User: The target is Ribonuclease Z from Flavobacterium.

Target sequence: MKVEAHGHTNILKDTQGDLTAFIMKVSHEHKSFSDKNLVVDLSAHQSLTKKHLIEFTPLCRMHSKGKKSFVIVCENVNFTEMPKELVVVPTRQEALDLIEMDEIERDLGF

Starting minibinder: MSELERARRELKERAKSLLRAFRERYAEAIRRGGRAGRRAYRRDRRFYRRELREIARRRALLEAA

Model: The structures and binding effects discussed here are all computed, not measured, and reflect how a structure prediction model judges the interface.

User: Binder R38, in helix 2, forms a salt bridge with target E75 and packs against target P90 and E94. What does R38K do?

Model: It is predicted to destabilize the complex. The variant has no reliable pose, so its contacts are unknown. Lysine keeps the charge, which suggests that arginine's reach or flat tip matters in the starting design. R38 stays.

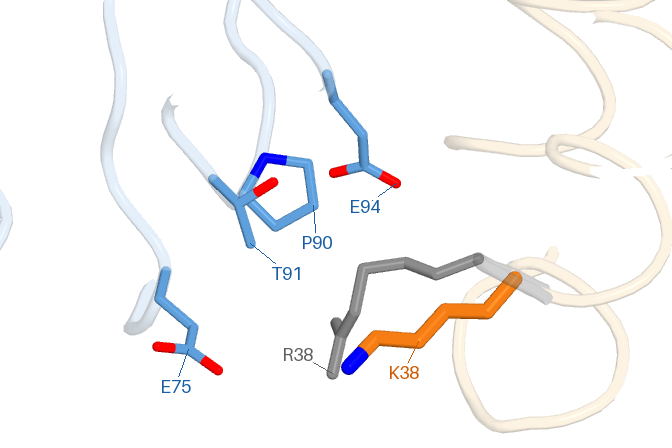
R38K near target E75, P90, T91 and E94, with the old side chain in gray, the new one in orange and target residues in blue. Throughout, dashed lines are the polar contacts of just the one model drawn; the text follows the consensus of the predictions, so the two can differ.

User: Binder L52, also in helix 2, rests on target I104. How does L52V fare?

Model: This swap is predicted to destabilize the complex, and the binder cannot be placed with confidence. Valine is shorter and less suited to a helix, so it may fall short of the target's hydrophobic surface. L52 is kept.

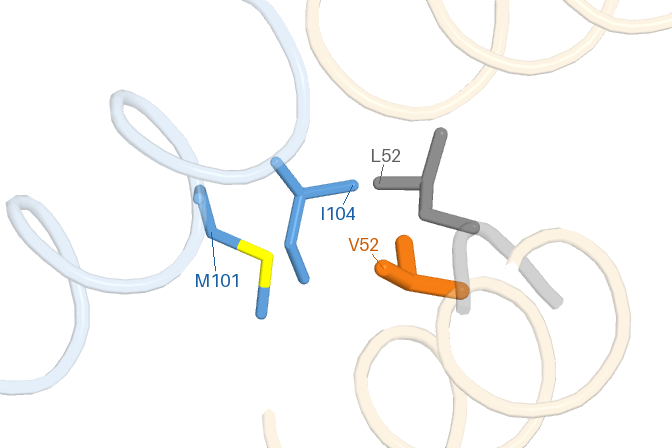
L52V beside target M101 and I104.

User: Near the end of helix 2, binder R59 packs on target L108 and hydrogen bonds to its backbone. What about R59L?

Model: R59L is predicted to stabilize the complex and becomes the running best. Leucine gives up the hydrogen bond but still lies against L108, probably a better match for that nonpolar side chain. Elsewhere, binder L19 picks up target F110 and binder Y26 picks up target E94. Binder R38 loses its bridge to target E75, so that pairing appears dispensable.

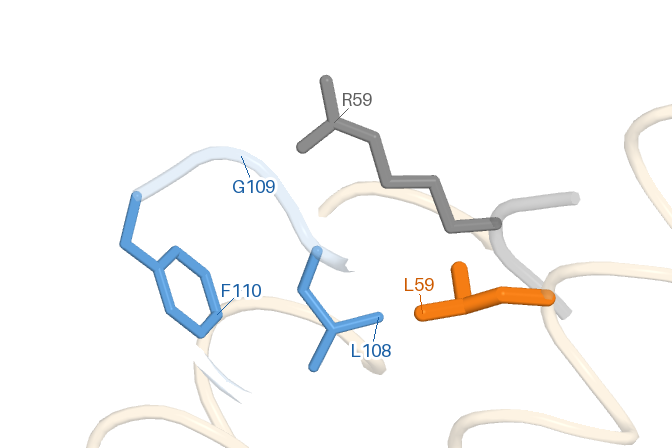
R59L with target L108, G109 and F110.

User: In helix 1, binder R23 makes salt bridges with target D102 and E105. What happens with R23Y?

Model: Against the running best, it is predicted to destabilize the complex. Tyrosine hydrogen bonds to the same acids and packs on target L98, but neutral bonds likely make up poorly for the lost charge pairing. Other packing also goes: binder F22, Y26 and R49 lose target L98, E94 and M101, respectively.

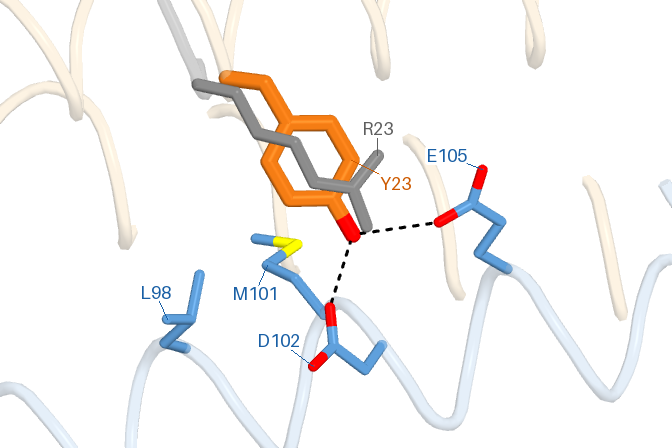
R23Y among target L98, M101, D102 and E105.

User: Next door, binder F22 sits against target L98 and M101. What is the call on F22I?

Model: The swap is predicted to destabilize the complex. Isoleucine holds M101 but misses L98, suggesting that the larger ring is needed to span this hydrophobic patch. At target E94, binder R42 gains a salt bridge while binder Y41 loses its packing. The running best keeps F22.

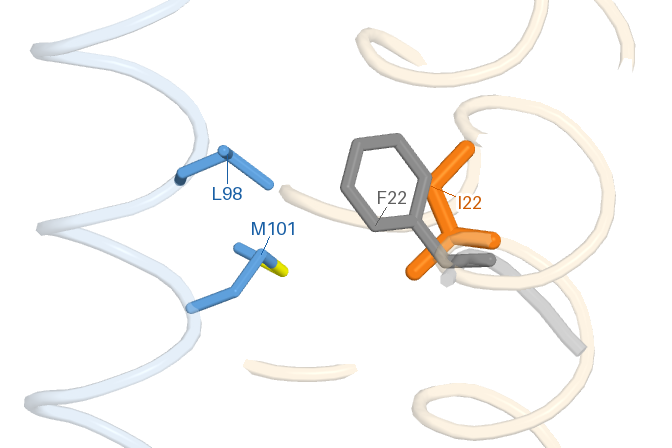
F22I against target L98 and M101.

User: Binder A15, in helix 1, touches target F110. How about A15V?

Model: A15V is predicted to destabilize the complex severely, and no trustworthy pose emerges. One plausible reading is that F110 lies so close to the helix that a branched side chain crowds it. Alanine remains.

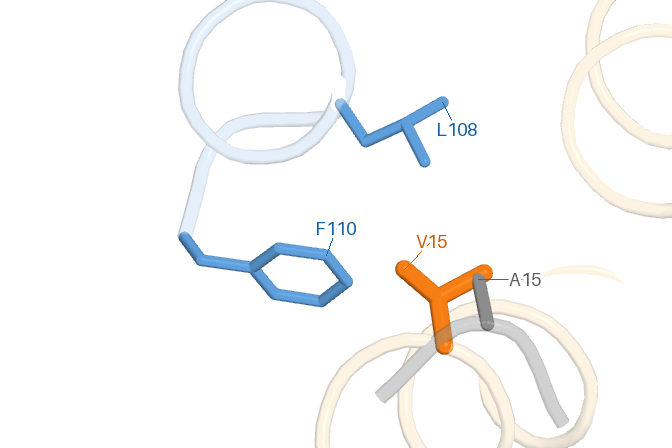
A15V near target L108 and F110.

User: Back at binder R23, which pairs with target D102 and E105, what does R23G do?

Model: It is predicted to destabilize the complex by a large margin, leaving the binder's placement uncertain. Glycine has no side chain to offer the acids and tends to loosen helices, so it probably costs more than tyrosine on both fronts.

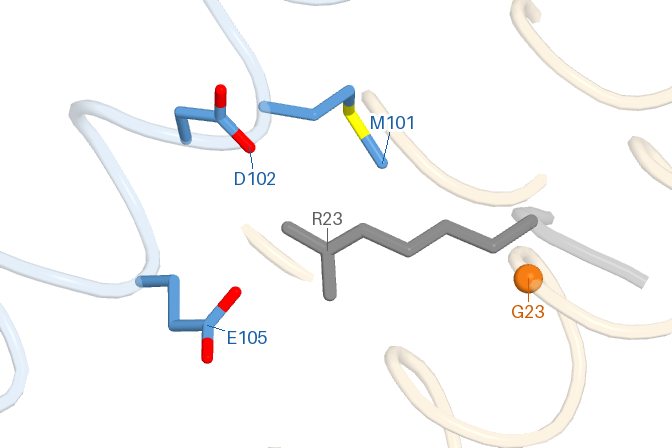
R23G facing target M101, D102 and E105.

User: And R23K, at that same contact with target D102 and E105?

Model: Lysine is also predicted to destabilize the complex. It keeps the salt bridge to E105 but loses D102. Taken together, the swaps here suggest that charge alone is insufficient, and that arginine's broad guanidinium group is what pairs with both acids. R23 stays.

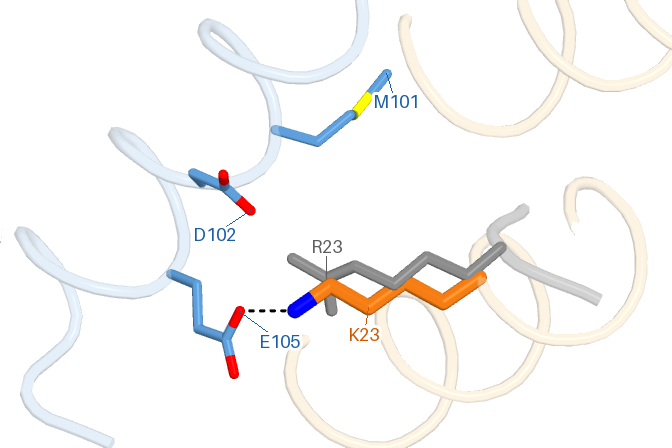
R23K alongside target M101, D102 and E105.

User: In helix 2, binder R45 packs against target D97 and forms a salt bridge with it. What follows from R45F?

Model: This variant is predicted to stabilize the complex, making it the running best, with R59L retained. The ring lies on D97 and reaches target M101, which binder R49 no longer touches, while binder R42 now packs on target Q93. Covering the methionine with a ring is probably worth more than the salt bridge, since water competes for charged groups.

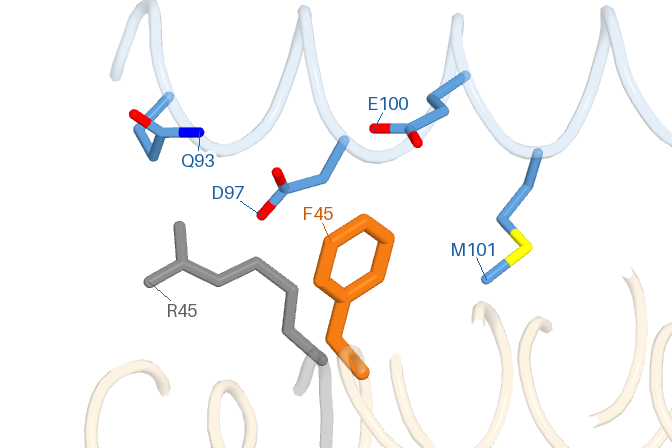
R45F with target Q93, D97, E100 and M101.

User: Binder R53, further along helix 2, has a salt bridge to target E100. What about R53Y?

Model: It is predicted to leave the complex about as stable as before. Tyrosine hydrogen bonds to E100 and packs on it and on target I104, while binder R42 loses target Q93. The added packing may roughly offset the lost charge. The running best keeps R53.

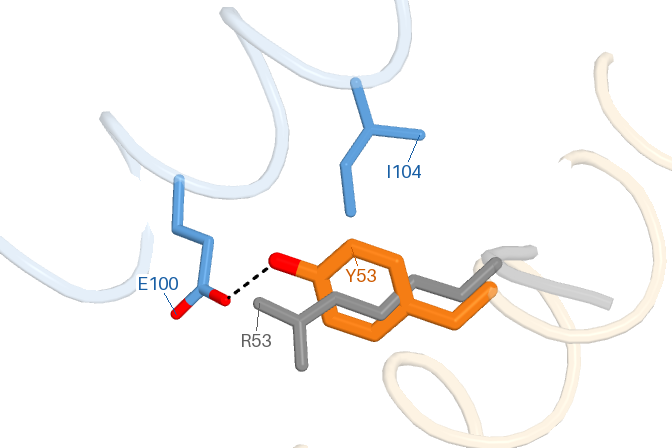
R53Y beside target E100 and I104.

User: Binder F45 now covers target D97 and M101. How does F45N compare?

Model: Asparagine is predicted to destabilize the complex. It only grazes D97 and loses M101, and binder R42 comes away from target Q93. A short polar side chain seems to supply neither arginine's salt bridge nor phenylalanine's nonpolar cover, so F45 stays.

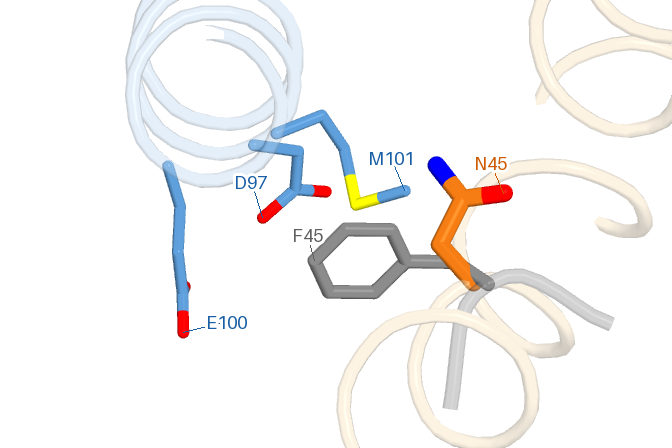
F45N near target D97, E100 and M101.

User: One helical turn away, binder R49 lies against target E100 and makes a salt bridge with it. What does R49I do?

Model: R49I is predicted to destabilize the complex and is dropped. Isoleucine packs on target E100, M101 and I104, but the bridge is gone, and binder I30 and R42 lose target P90 and Q93, respectively. Charge pairing seems more valuable here than extra hydrophobic contact.

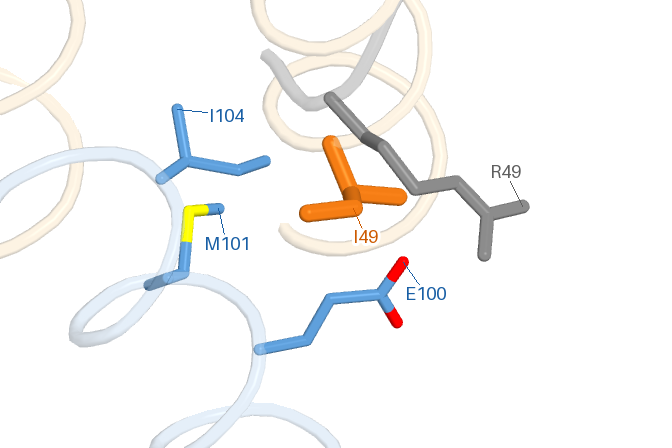
R49I among target E100, M101 and I104.

User: Binder Y48, in helix 2, only brushes target M101. What happens with Y48I?

Model: No real change in stability is predicted. Isoleucine makes similarly faint contact with M101, so this position probably contributes little to the interface. Y48 is retained.

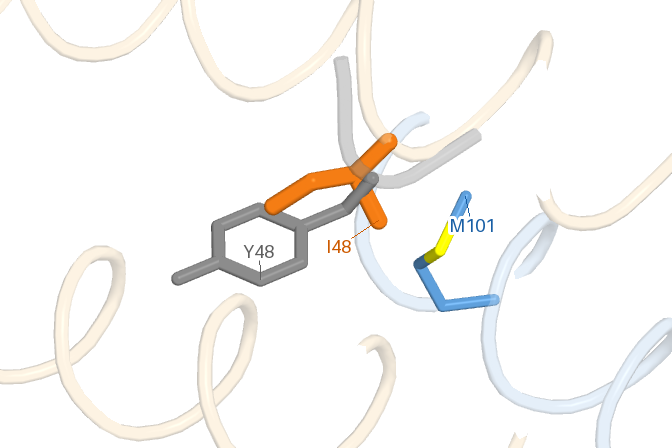
Y48I near target M101.

User: In the running best, binder Y41 of helix 2 has no consistent contact with the target. What about Y41F?

Model: It is predicted to stabilize the complex greatly, and joins R59L and R45F in the running best. Phenylalanine packs on target E94, D97 and L98, while binder R38 loses its contact with E94. The only chemical difference is the missing hydroxyl, which may have been too bulky or too costly to bury for the ring to settle there.

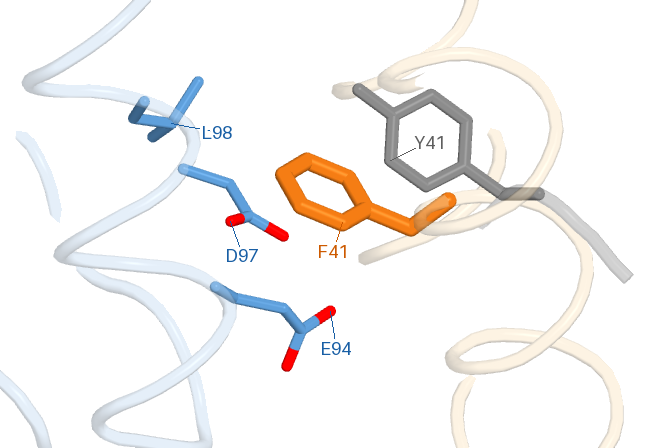
Y41F against target E94, D97 and L98.

User: Binder A56, late in helix 2, makes only slight contact with target L108. How does A56K fare?

Model: The predicted stability is essentially unchanged. Lysine forms a salt bridge with target D107 and packs on L108. These contacts do not explain the flat result, though fixing a flexible side chain in place has a cost. A56 stays.

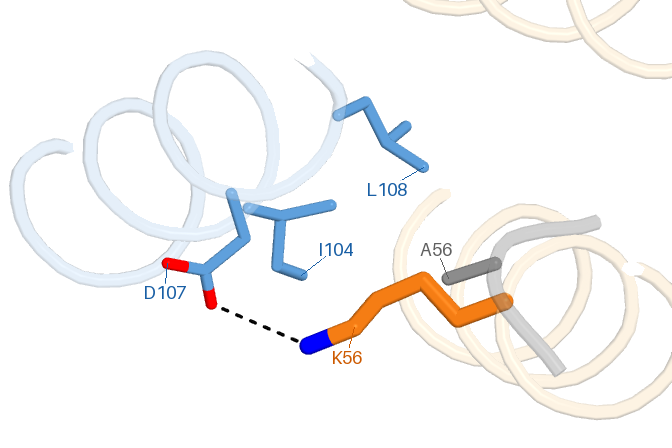
A56K with target I104, D107 and L108.

User: Binder R8, early in helix 1, makes no lasting contact with the target. What does R8E do?

Model: Reversing the charge is predicted neither to stabilize nor to destabilize the complex appreciably. Glutamate finds no steady target partner either, as fits a position outside the interface. The swap is not carried forward.

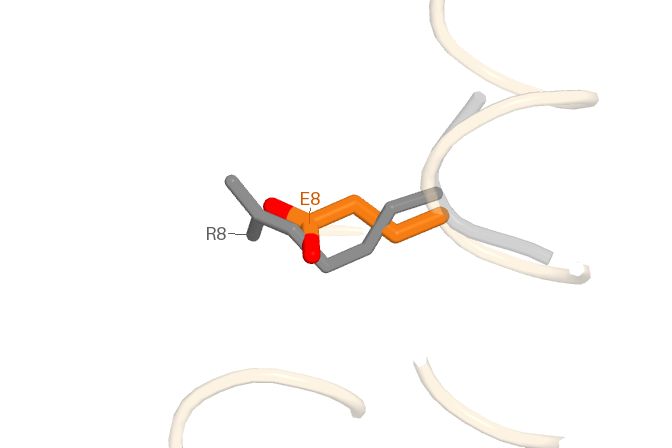
R8E, with no target residue close enough to be drawn.

User: Which design is best overall?

Model: The one combining R59L, R45F and Y41F. It is predicted to form a far more stable complex than the starting design, and its interface is modelled with confidence.

Final minibinder: MSELERARRELKERAKSLLRAFRERYAEAIRRGGRAGRRAFRRDFRFYRRELREIARRLALLEAA

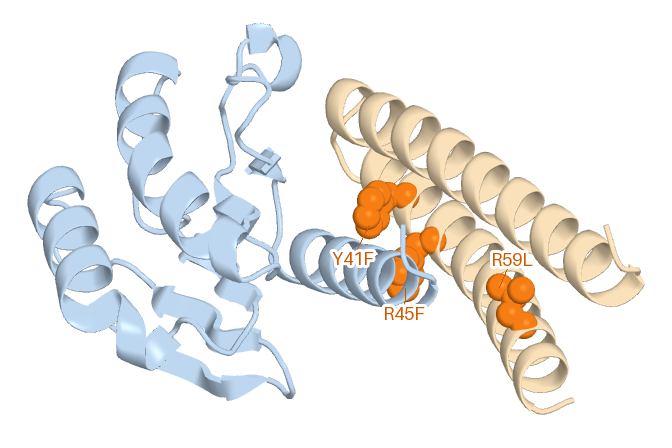
The whole final complex, with the target in pale blue, the binder in pale orange and the side chains that differ from the start as orange spheres.

User: What does this target want from a binder?

Model: The predictions favor nonpolar cover over target L98 and M101, with arginines meeting the nearby acids. Phenylalanine is preferred at binder positions 22, 41 and 45, where the rings cover that patch and neighboring target E94, D97 and E100. Binder L19 and L52 add packing on target M101, and binder Y26 on target L98. Arginine is favored at binder position 23, for target D102 and E105, and at 49, for target E100. Binder position 53 accepts arginine or tyrosine.

At one end, target F110 rests against binder K12, A15, K16 and L19, and position 15 appears to need a small side chain. At the other, binder I30 meets target F79, V89 and P90, and binder R31 meets target T80, though neither binder position is varied here. Leucine is favored over arginine at binder position 59, even though its contact with target L108 is not evident in the final model.

The predictions argue against enlarging binder A15, shrinking F22 or L52, replacing R23, removing the charge of R49, or putting a hydroxyl on the ring at 41 or a short polar residue at 45. They also disfavor lysine at 38, at least in the starting design. Extra contacts alone are a poor guide, since a new salt bridge or added packing does not always improve predicted binding.